A nanobody against an HPt domain-containing protein from Pasteurellaceae

The target was an HPt domain-containing protein from Pasteurellaceae, and the sequence used may represent only one domain of it. Its binding site combined an acidic helical surface with the loop at the amino terminus.

Target sequence: MEYNMNKYEALGRYVEAKEELEKLQRTREIFAVKMSEQVHSLQGKGAKNLQRIASEMAETLEKFNECNEKCADLVEQVNEYAEICGRLKVS

Starting nanobody sequence: QLQLVESGGGLVQAGGSMRLSCAASGTRLNYALGWHRQAPGKQRELVAKIKVVFTDYDDSVKGRFTISRDNTKNTVYLQMNSLKVEDTAVYYCAASRASGREFAYWGQGTQVTVSS

Predicted structure:
């Protein structure tokens, strides 16, 4: 395993990547909460309303998935920088 | 899904240089990229791989080959210097999924032939 980055540069990149990860994790949580609300709104509805709500849930899930993929990318970045600069890894 | 297209192969004299390129299409890259090669009658072998910043090389190419990536173009490169006849092979670009970490996506391959 080889790399061309000193500990000071890696620390700066670690902090930046970790801050962005935390921001995206909060956004992902917002979509998770919205999906929970959408699930609750299915009760006592007729077929047209159920179709609309289901469509809205699919859109929210897509946004959640996109956000989660970005989180996975940042976890990889944070953990490589962490190894260089001696900081804790994330999951 | 992710598609990988290699370019830059061909015929080169021993001692020469060559640069291979691999353009990734589809979704954004968020996993390891690498180059493998297969000579006739031999098993495919890892030549070089790169993650975010970490690289790893087969001992036979250390100091001669350099892997790099350009995330703005979704492209991985292999700079091959001081080429030897034993470097003759089909070179494959490969990508791993973020989960599993095994190389699951492969290009079609590009022939590199080093003549003495």
């Amino acid at each position: 395993m080889e790399y061309n980055m000193n500990k000071y540069e890696a620390l700066g990149r670690y902090v930046e990547a970790k801050e962005e990860l935390e921001k995206l994790q909060r956004t992902r949580e917002i979509f998770a909460v919205k999906m929970s609300e959408q699930v609750h709104s299915l009760q006592g509805k007729g077929a047209k309303n159920l179709q609309r709500i289901a469509s809205e849930m699919a859109e929210t899930l897509e946004k959640f998935n996109e956000c989660n993929e970005k989180c996975a990318d940042l976890v990889e970045q944070v953990n490589e920088y962490a190894e260089i600069c001696g900081r804790l890894k994330v999951s | 899904q992710l598609q990988l297209v290699e370019s830059g192969g061909g015929l080169v004299q021993a001692g020469g240089s060559m640069r291979l390129s691999c353009a990734a299409s589809g979704t954004r890259l968020n996993y390891a990229l690498g180059w493998h090669r297969q000579a006739p009658g031999k098993q495919r072998e890892l030549v070089a791989k790169i993650k975010v910043v970490f690289t790893d090389y087969d001992d036979s190419v250390k100091g001669r080959f350099t892997i790099s990536r350009d995330n703005t173009k979704n492209t991985v490169y292999l700079q091959m210097n001081s080429l030897k006849v034993e470097d003759t092979a089909v070179y494959y670009c490969a990508a791993s999924r973020a989960s599993g970490r095994e190389f699951a996506y492969w290009g079609q391959g590009t022939q590199v032939t080093v003549s003495s």

Residues are numbered sequentially along each chain, without an antibody numbering scheme. The helical part of the site ran from Glu69 to Ile84, and the loop supplied Met1, Glu2, Tyr3 and Met5. The starting nanobody engaged it mainly through CDR2, with further contacts from Arg28 and Asn30 of CDR1 to target Asp73.

Every structure and outcome described here came from computation, and none from a laboratory measurement. Each design carried one edit to the incumbent, the best design up to that point, and was ranked against it.

1. The first edit was Lys51 to Tyr in CDR2, where the lysine lay against target Glu80 and formed a salt bridge with it. Predicted affinity decreased, and the starting design remained the incumbent. The variant could not be placed on the target with confidence. A bulky, neutral ring probably suited this acidic surface less well than a flexible cation did.

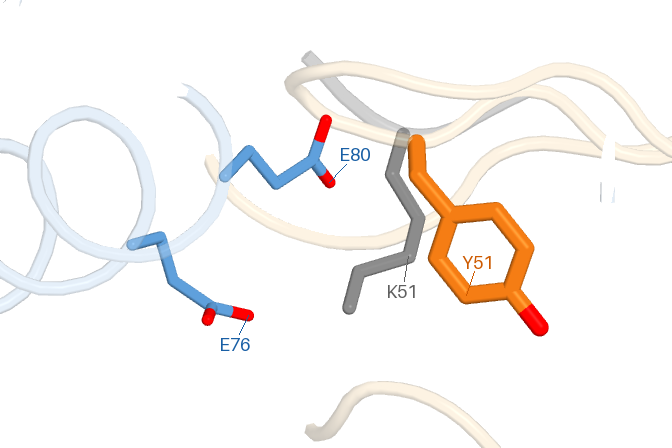
Lys51 to Tyr near target Glu76 and Glu80, with the old side chain in gray, the new one in orange and target residues in blue. In every panel, a dashed line is a polar contact in that particular model; the description keeps to bonds found in a majority of the models.

2. Arg101 to Leu changed a CDR3 residue that had no consistent contact with the target. The edit was predicted to be harmful and was set aside. No reliable binding geometry emerged, and no lost contact of the arginine could account for that. Its positive charge may have attracted the acidic site from a distance.

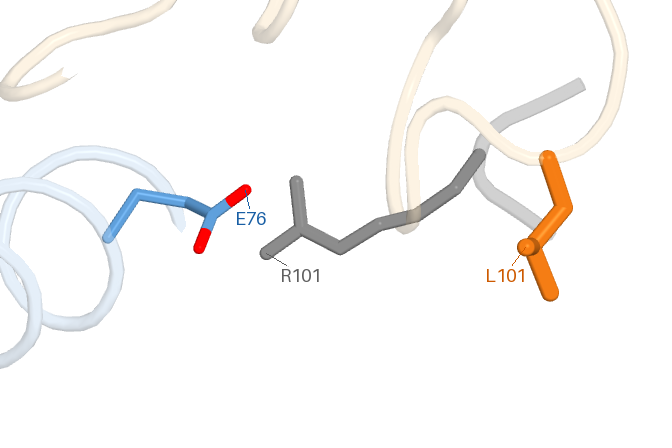
Arg101 to Leu, shown with target Glu76.

3. The same noncontacting residue was next edited from Arg101 to Lys. Predicted affinity was essentially unchanged, and the incumbent kept its arginine. Lysine likewise found no lasting partner. Taken with the leucine variant, this suggested that charge or polarity mattered here more than the exact shape of the side chain.

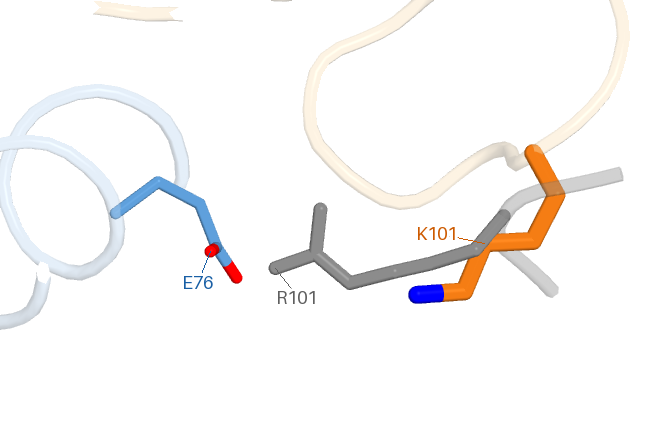
Arg101 to Lys, shown with target Glu76.

4. Ala98 to Leu replaced a small CDR3 side chain that made no sustained contact with the target. The result was a large predicted gain, and this design became the incumbent. Leu98 rested against target Asp73 and Glu76. Binder Arg97 now packed against Glu69 and hydrogen-bonded to its backbone, while binder Val53 reached Met5. The salt bridges from binder Arg28 to Asp73 and from binder Lys51 to Glu80 were lost. Even acidic side chains offer methylene groups for packing, and leucine probably used these to seat CDR3 on the helix.

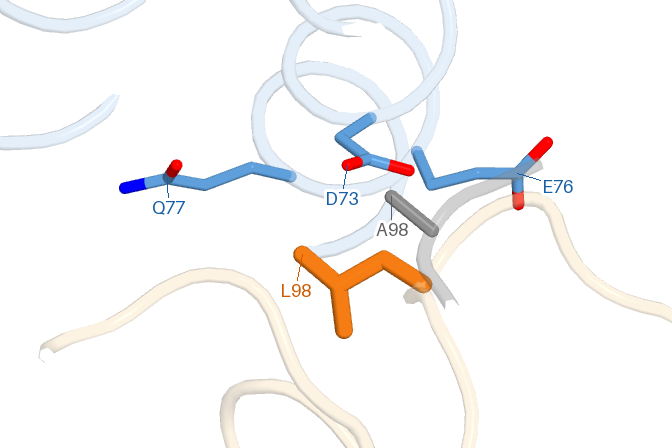
Ala98 to Leu beside target Asp73, Glu76 and Gln77.

5. In the new incumbent, Arg97 of CDR3 packed against target Glu69 and Asp73, formed salt bridges with both, and hydrogen-bonded to the Glu69 backbone. With the edit Arg97 to Asn, predicted affinity decreased sharply, so arginine was retained. The calculation gave no dependable arrangement of the complex. Asparagine can form hydrogen bonds, but it presumably lacked the reach and charge to span carboxylates a helical turn apart.

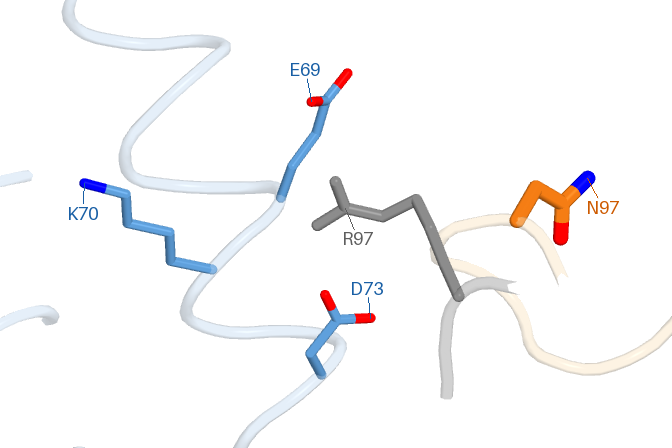
Arg97 to Asn, with target Glu69, Lys70 and Asp73.

6. Arg97 to Asp put an acid in place of the same partner of target Glu69 and Asp73. It was strongly disfavored by the calculation, and the incumbent stood. Again the binding geometry was uncertain. Repulsion between carboxylates may have contributed, although the neutral asparagine had also fared badly, which pointed to removal of the arginine as the shared cause.

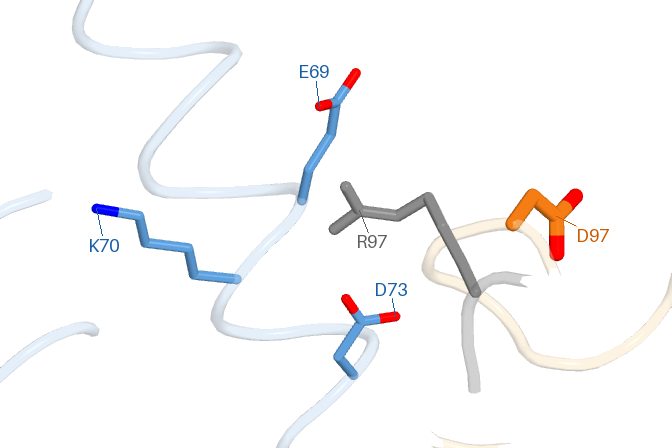
Arg97 to Asp, with target Glu69, Lys70 and Asp73.

7. Thr55 to Ile altered a CDR2 residue that hydrogen-bonded to the backbone of target Glu2 through both its main chain and its hydroxyl. Predicted affinity increased, and the edit was carried forward with Leu98. Ile55 preserved the bond between the backbones and packed against Glu2 in place of the hydroxyl bond. Both residues are branched at the beta carbon, so isoleucine probably maintained the local conformation while adding nonpolar surface.

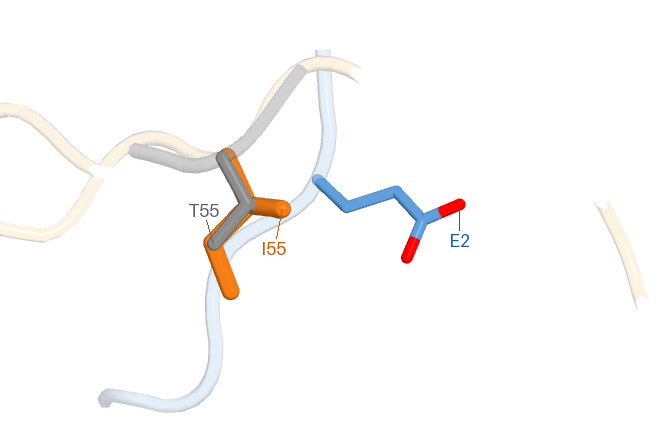
Thr55 to Ile next to target Glu2.

8. Ile55 to Trp enlarged the residue that now lay against target Glu2 and paired with its backbone. A large predicted loss followed, and isoleucine stayed. Trp55 kept the backbone pairing, added a hydrogen bond to Glu2 and spread over target Glu2, Tyr3 and Asn4, but binder Lys51 ceased to pack against Glu76. The broader local contact did not explain the loss. The indole may have been accommodated at the expense of the fit elsewhere in CDR2.

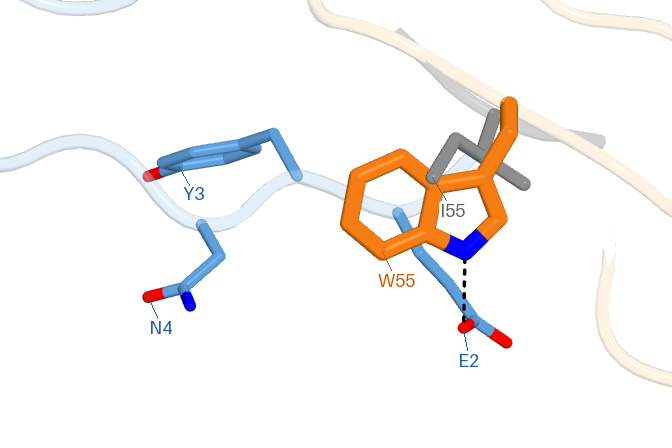
Ile55 to Trp alongside target Glu2, Tyr3 and Asn4.

9. Leu98 to Lys introduced a positive charge where the CDR3 leucine touched target Asp73 and Glu76. The calculation disfavored this design, leaving the incumbent in place. Despite the nearby acids, Lys98 made no persistent contact. Binder Ser99 gained packing against Glu76, but binder Arg97 lost its packing and salt bridge with Asp73, and binder Val53 lost contact with Met5. As with the comparison to alanine, the position appeared to reward nonpolar bulk, for which complementary charge was no substitute.

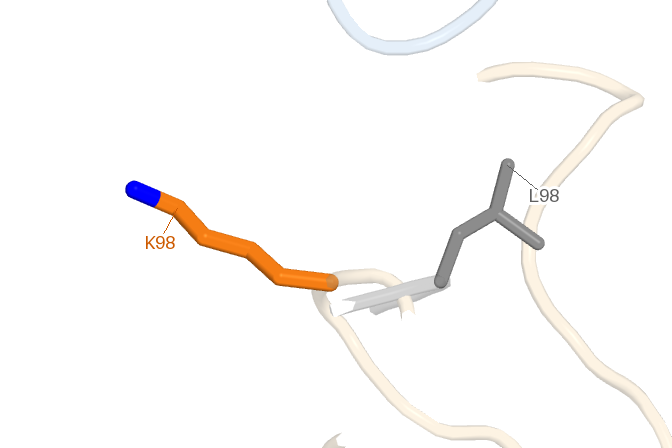
Leu98 to Lys, with no target residue near enough to be drawn.

10. Phe54 to Val shortened a CDR2 residue that lay among target Met1, Tyr3, Glu80, Glu83 and Ile84 and hydrogen-bonded through its backbone to Glu80. The edit was predicted to be very harmful and was dropped. Val54 retained the hydrogen bond but no longer reached Glu83 or Ile84. Binder Val53 picked up Tyr81 and Ile84, binder Lys51 traded packing against Glu76 for a salt bridge with Glu80, and binder Ile55 lost its packing against Glu2. These adjustments apparently could not replace a ring that spanned the terminal loop and the helix.

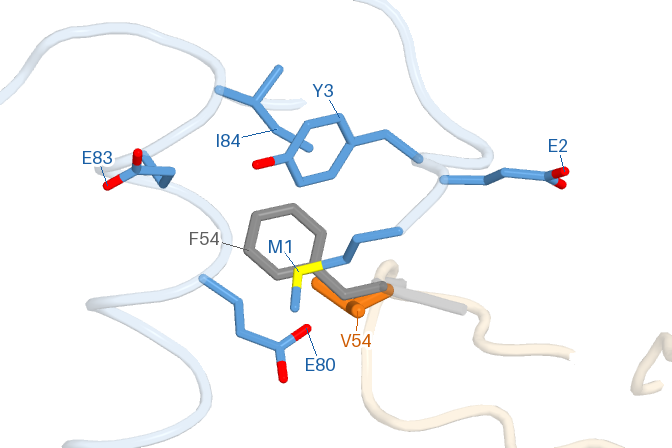
Phe54 to Val among target Met1, Glu2, Tyr3, Glu80, Glu83 and Ile84.

11. In CDR1, Asn30 to Leu changed a residue that by then only grazed target Gln77. Predicted affinity decreased greatly, and asparagine was kept. The variant had no well-defined placement on the target. So slight a contact could not explain the size of the effect, and the asparagine may instead have supported the shape of its loop.

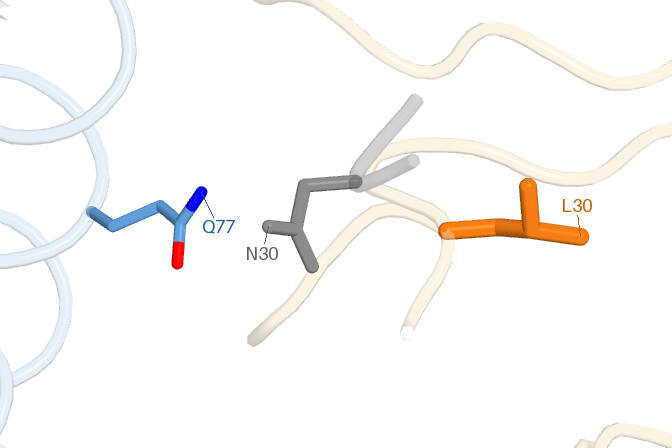
Asn30 to Leu, shown with target Gln77.

12. Val52 to Pro affected a CDR2 residue that sat against target Gln77, Glu80 and Tyr81, with a backbone hydrogen bond to Glu80. The predicted loss was large, and the incumbent was unchanged. Pro52 still touched Gln77 and Tyr81, but both it and binder Phe54 lacked the backbone bond to Glu80. Binder Ile50, Pro52 and Val53 engaged target Asn4, while binder Lys51 moved its salt bridge from Glu76 to Glu80. Proline has no amide hydrogen to donate and restricts the main chain, so it probably disrupted the way this loop enclosed the Glu80 carboxylate.

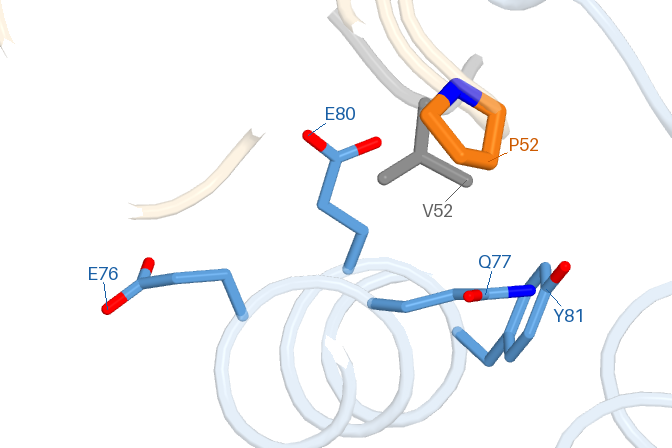
Val52 to Pro, with target Glu76, Gln77, Glu80 and Tyr81.

13. Tyr31 to Leu exchanged an aromatic CDR1 residue, which had no regular contact with the target, for an aliphatic one. It was predicted to be helpful and joined Ile55 and Leu98 in the incumbent. Leu31 made no regular contact either, so the contacts left the gain unexplained. An indirect effect on the packing of the binder's own loops was one possibility.

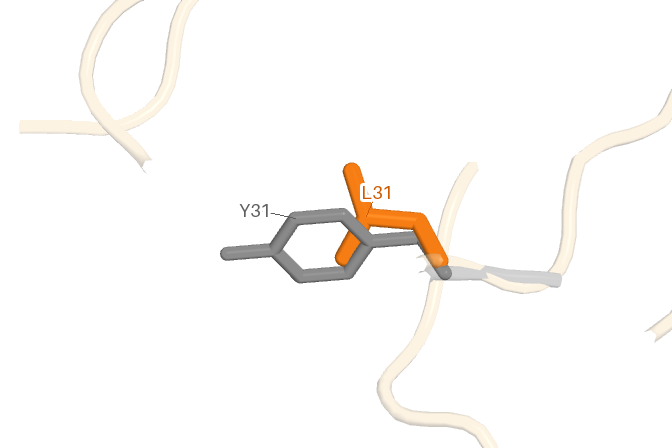
Tyr31 to Leu, with no target residue close enough to appear.

14. Phe54 to Arg placed a cation at the CDR2 position where the ring met target Met1, Tyr3 and Ile84 as well as Glu80 and Glu83. This design was heavily disfavored by the calculation and went no further. Arg54 kept the backbone bond to Glu80 and formed a salt bridge with Glu83, and binder Val53 gained contact with Ile84, but the packing made by the ring was gone. Together with the valine result, this implied that the position needed a broad hydrophobic surface.

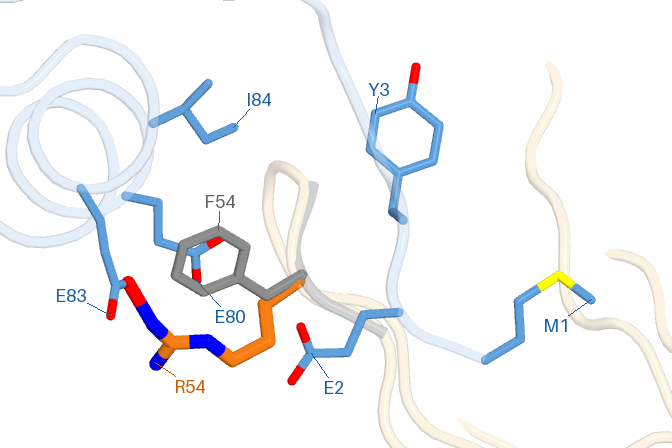
Phe54 to Arg among target Met1, Glu2, Tyr3, Glu80, Glu83 and Ile84.

15. Asp56 to Leu removed a negative charge from a CDR2 position with no stable target partner. The edit was predicted to be harmless but offered no advantage, so aspartate remained. Leu56 also stayed out of the interface, which probably explained the tolerance. Making the binder less negative was evidently not enough in itself.

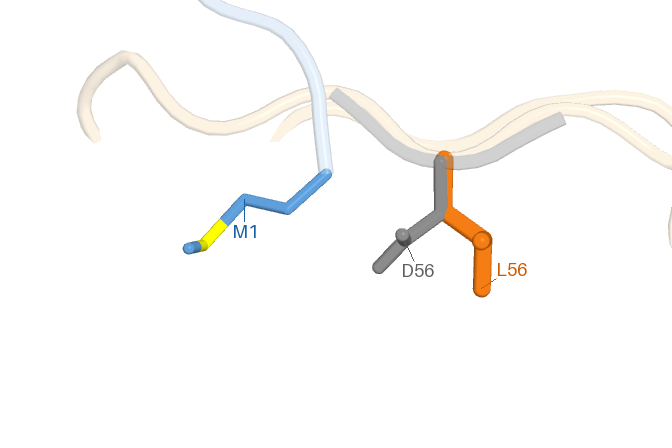
Asp56 to Leu, shown with target Met1.

16. Ile55 to Tyr put a phenol ring where isoleucine packed against target Glu2 and bonded to its backbone. Predicted affinity decreased steeply, and the incumbent was retained. Tyr55 lost both interactions and instead made a backbone hydrogen bond to target Arg13, while binder Tyr57 also lost contact with Glu2, suggesting a shifted binding mode. Although tyrosine and tryptophan were modelled differently, both results indicated that a large aromatic residue fitted this position poorly.

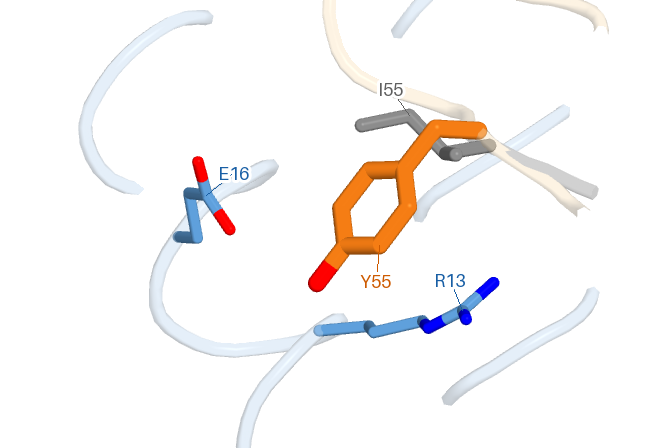
Ile55 to Tyr, with target Arg13 and Glu16.

The best design of the series combined Tyr31 to Leu, Thr55 to Ile and Ala98 to Leu. It showed a large predicted gain over the starting nanobody, and its interface was modelled with confidence.

Final nanobody sequence: QLQLVESGGGLVQAGGSMRLSCAASGTRLNLALGWHRQAPGKQRELVAKIKVVFIDYDDSVKGRFTISRDNTKNTVYLQMNSLKVEDTAVYYCAASRLSGREFAYWGQGTQVTVSS

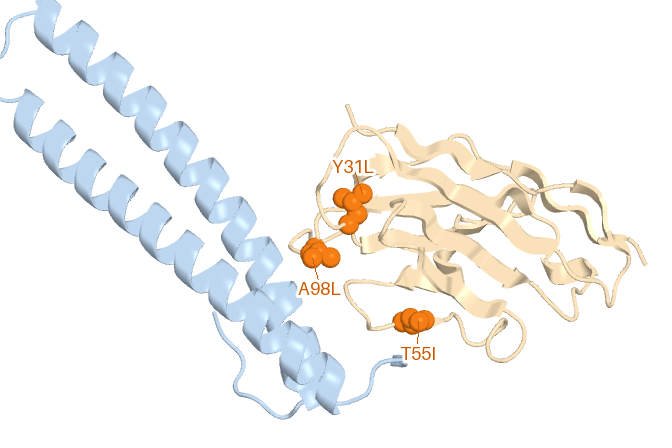
The whole final complex, with the target in pale blue, the binder in pale orange and the side chains that differ from the start as orange spheres.

The predictions favored a binder that held this site with both CDR2 and CDR3. In CDR2, they called for a broad hydrophobic ring at position 54 to join the target's terminal loop to its helix, and a compact, branched, nonpolar residue at 55 against target Glu2. The backbones of binder Val53 and Phe54 bonded to target Glu80, while Val52 packed against the helix, Lys51 paired with target Glu76 and Tyr57 leaned on Glu2. In CDR3, the preference was for arginine at 97 to span target Glu69 and Asp73, and leucine at 98 against Asp73, Glu76 and Gln77, supported by a hydrogen bond from binder Ser99 to Asp73. Outside the main contacts, the calculation favored Asn30, Leu31 and a cation at 101, for less certain reasons.

The changes to avoid, on these predictions, were tyrosine at 51, proline at 52, a small or charged residue at 54, large aromatics at 55, leucine at 30 or 101, and loss of Arg97. Acidic as the site was, positive charge was disfavored at both positions where it displaced hydrophobic packing, 54 and 98.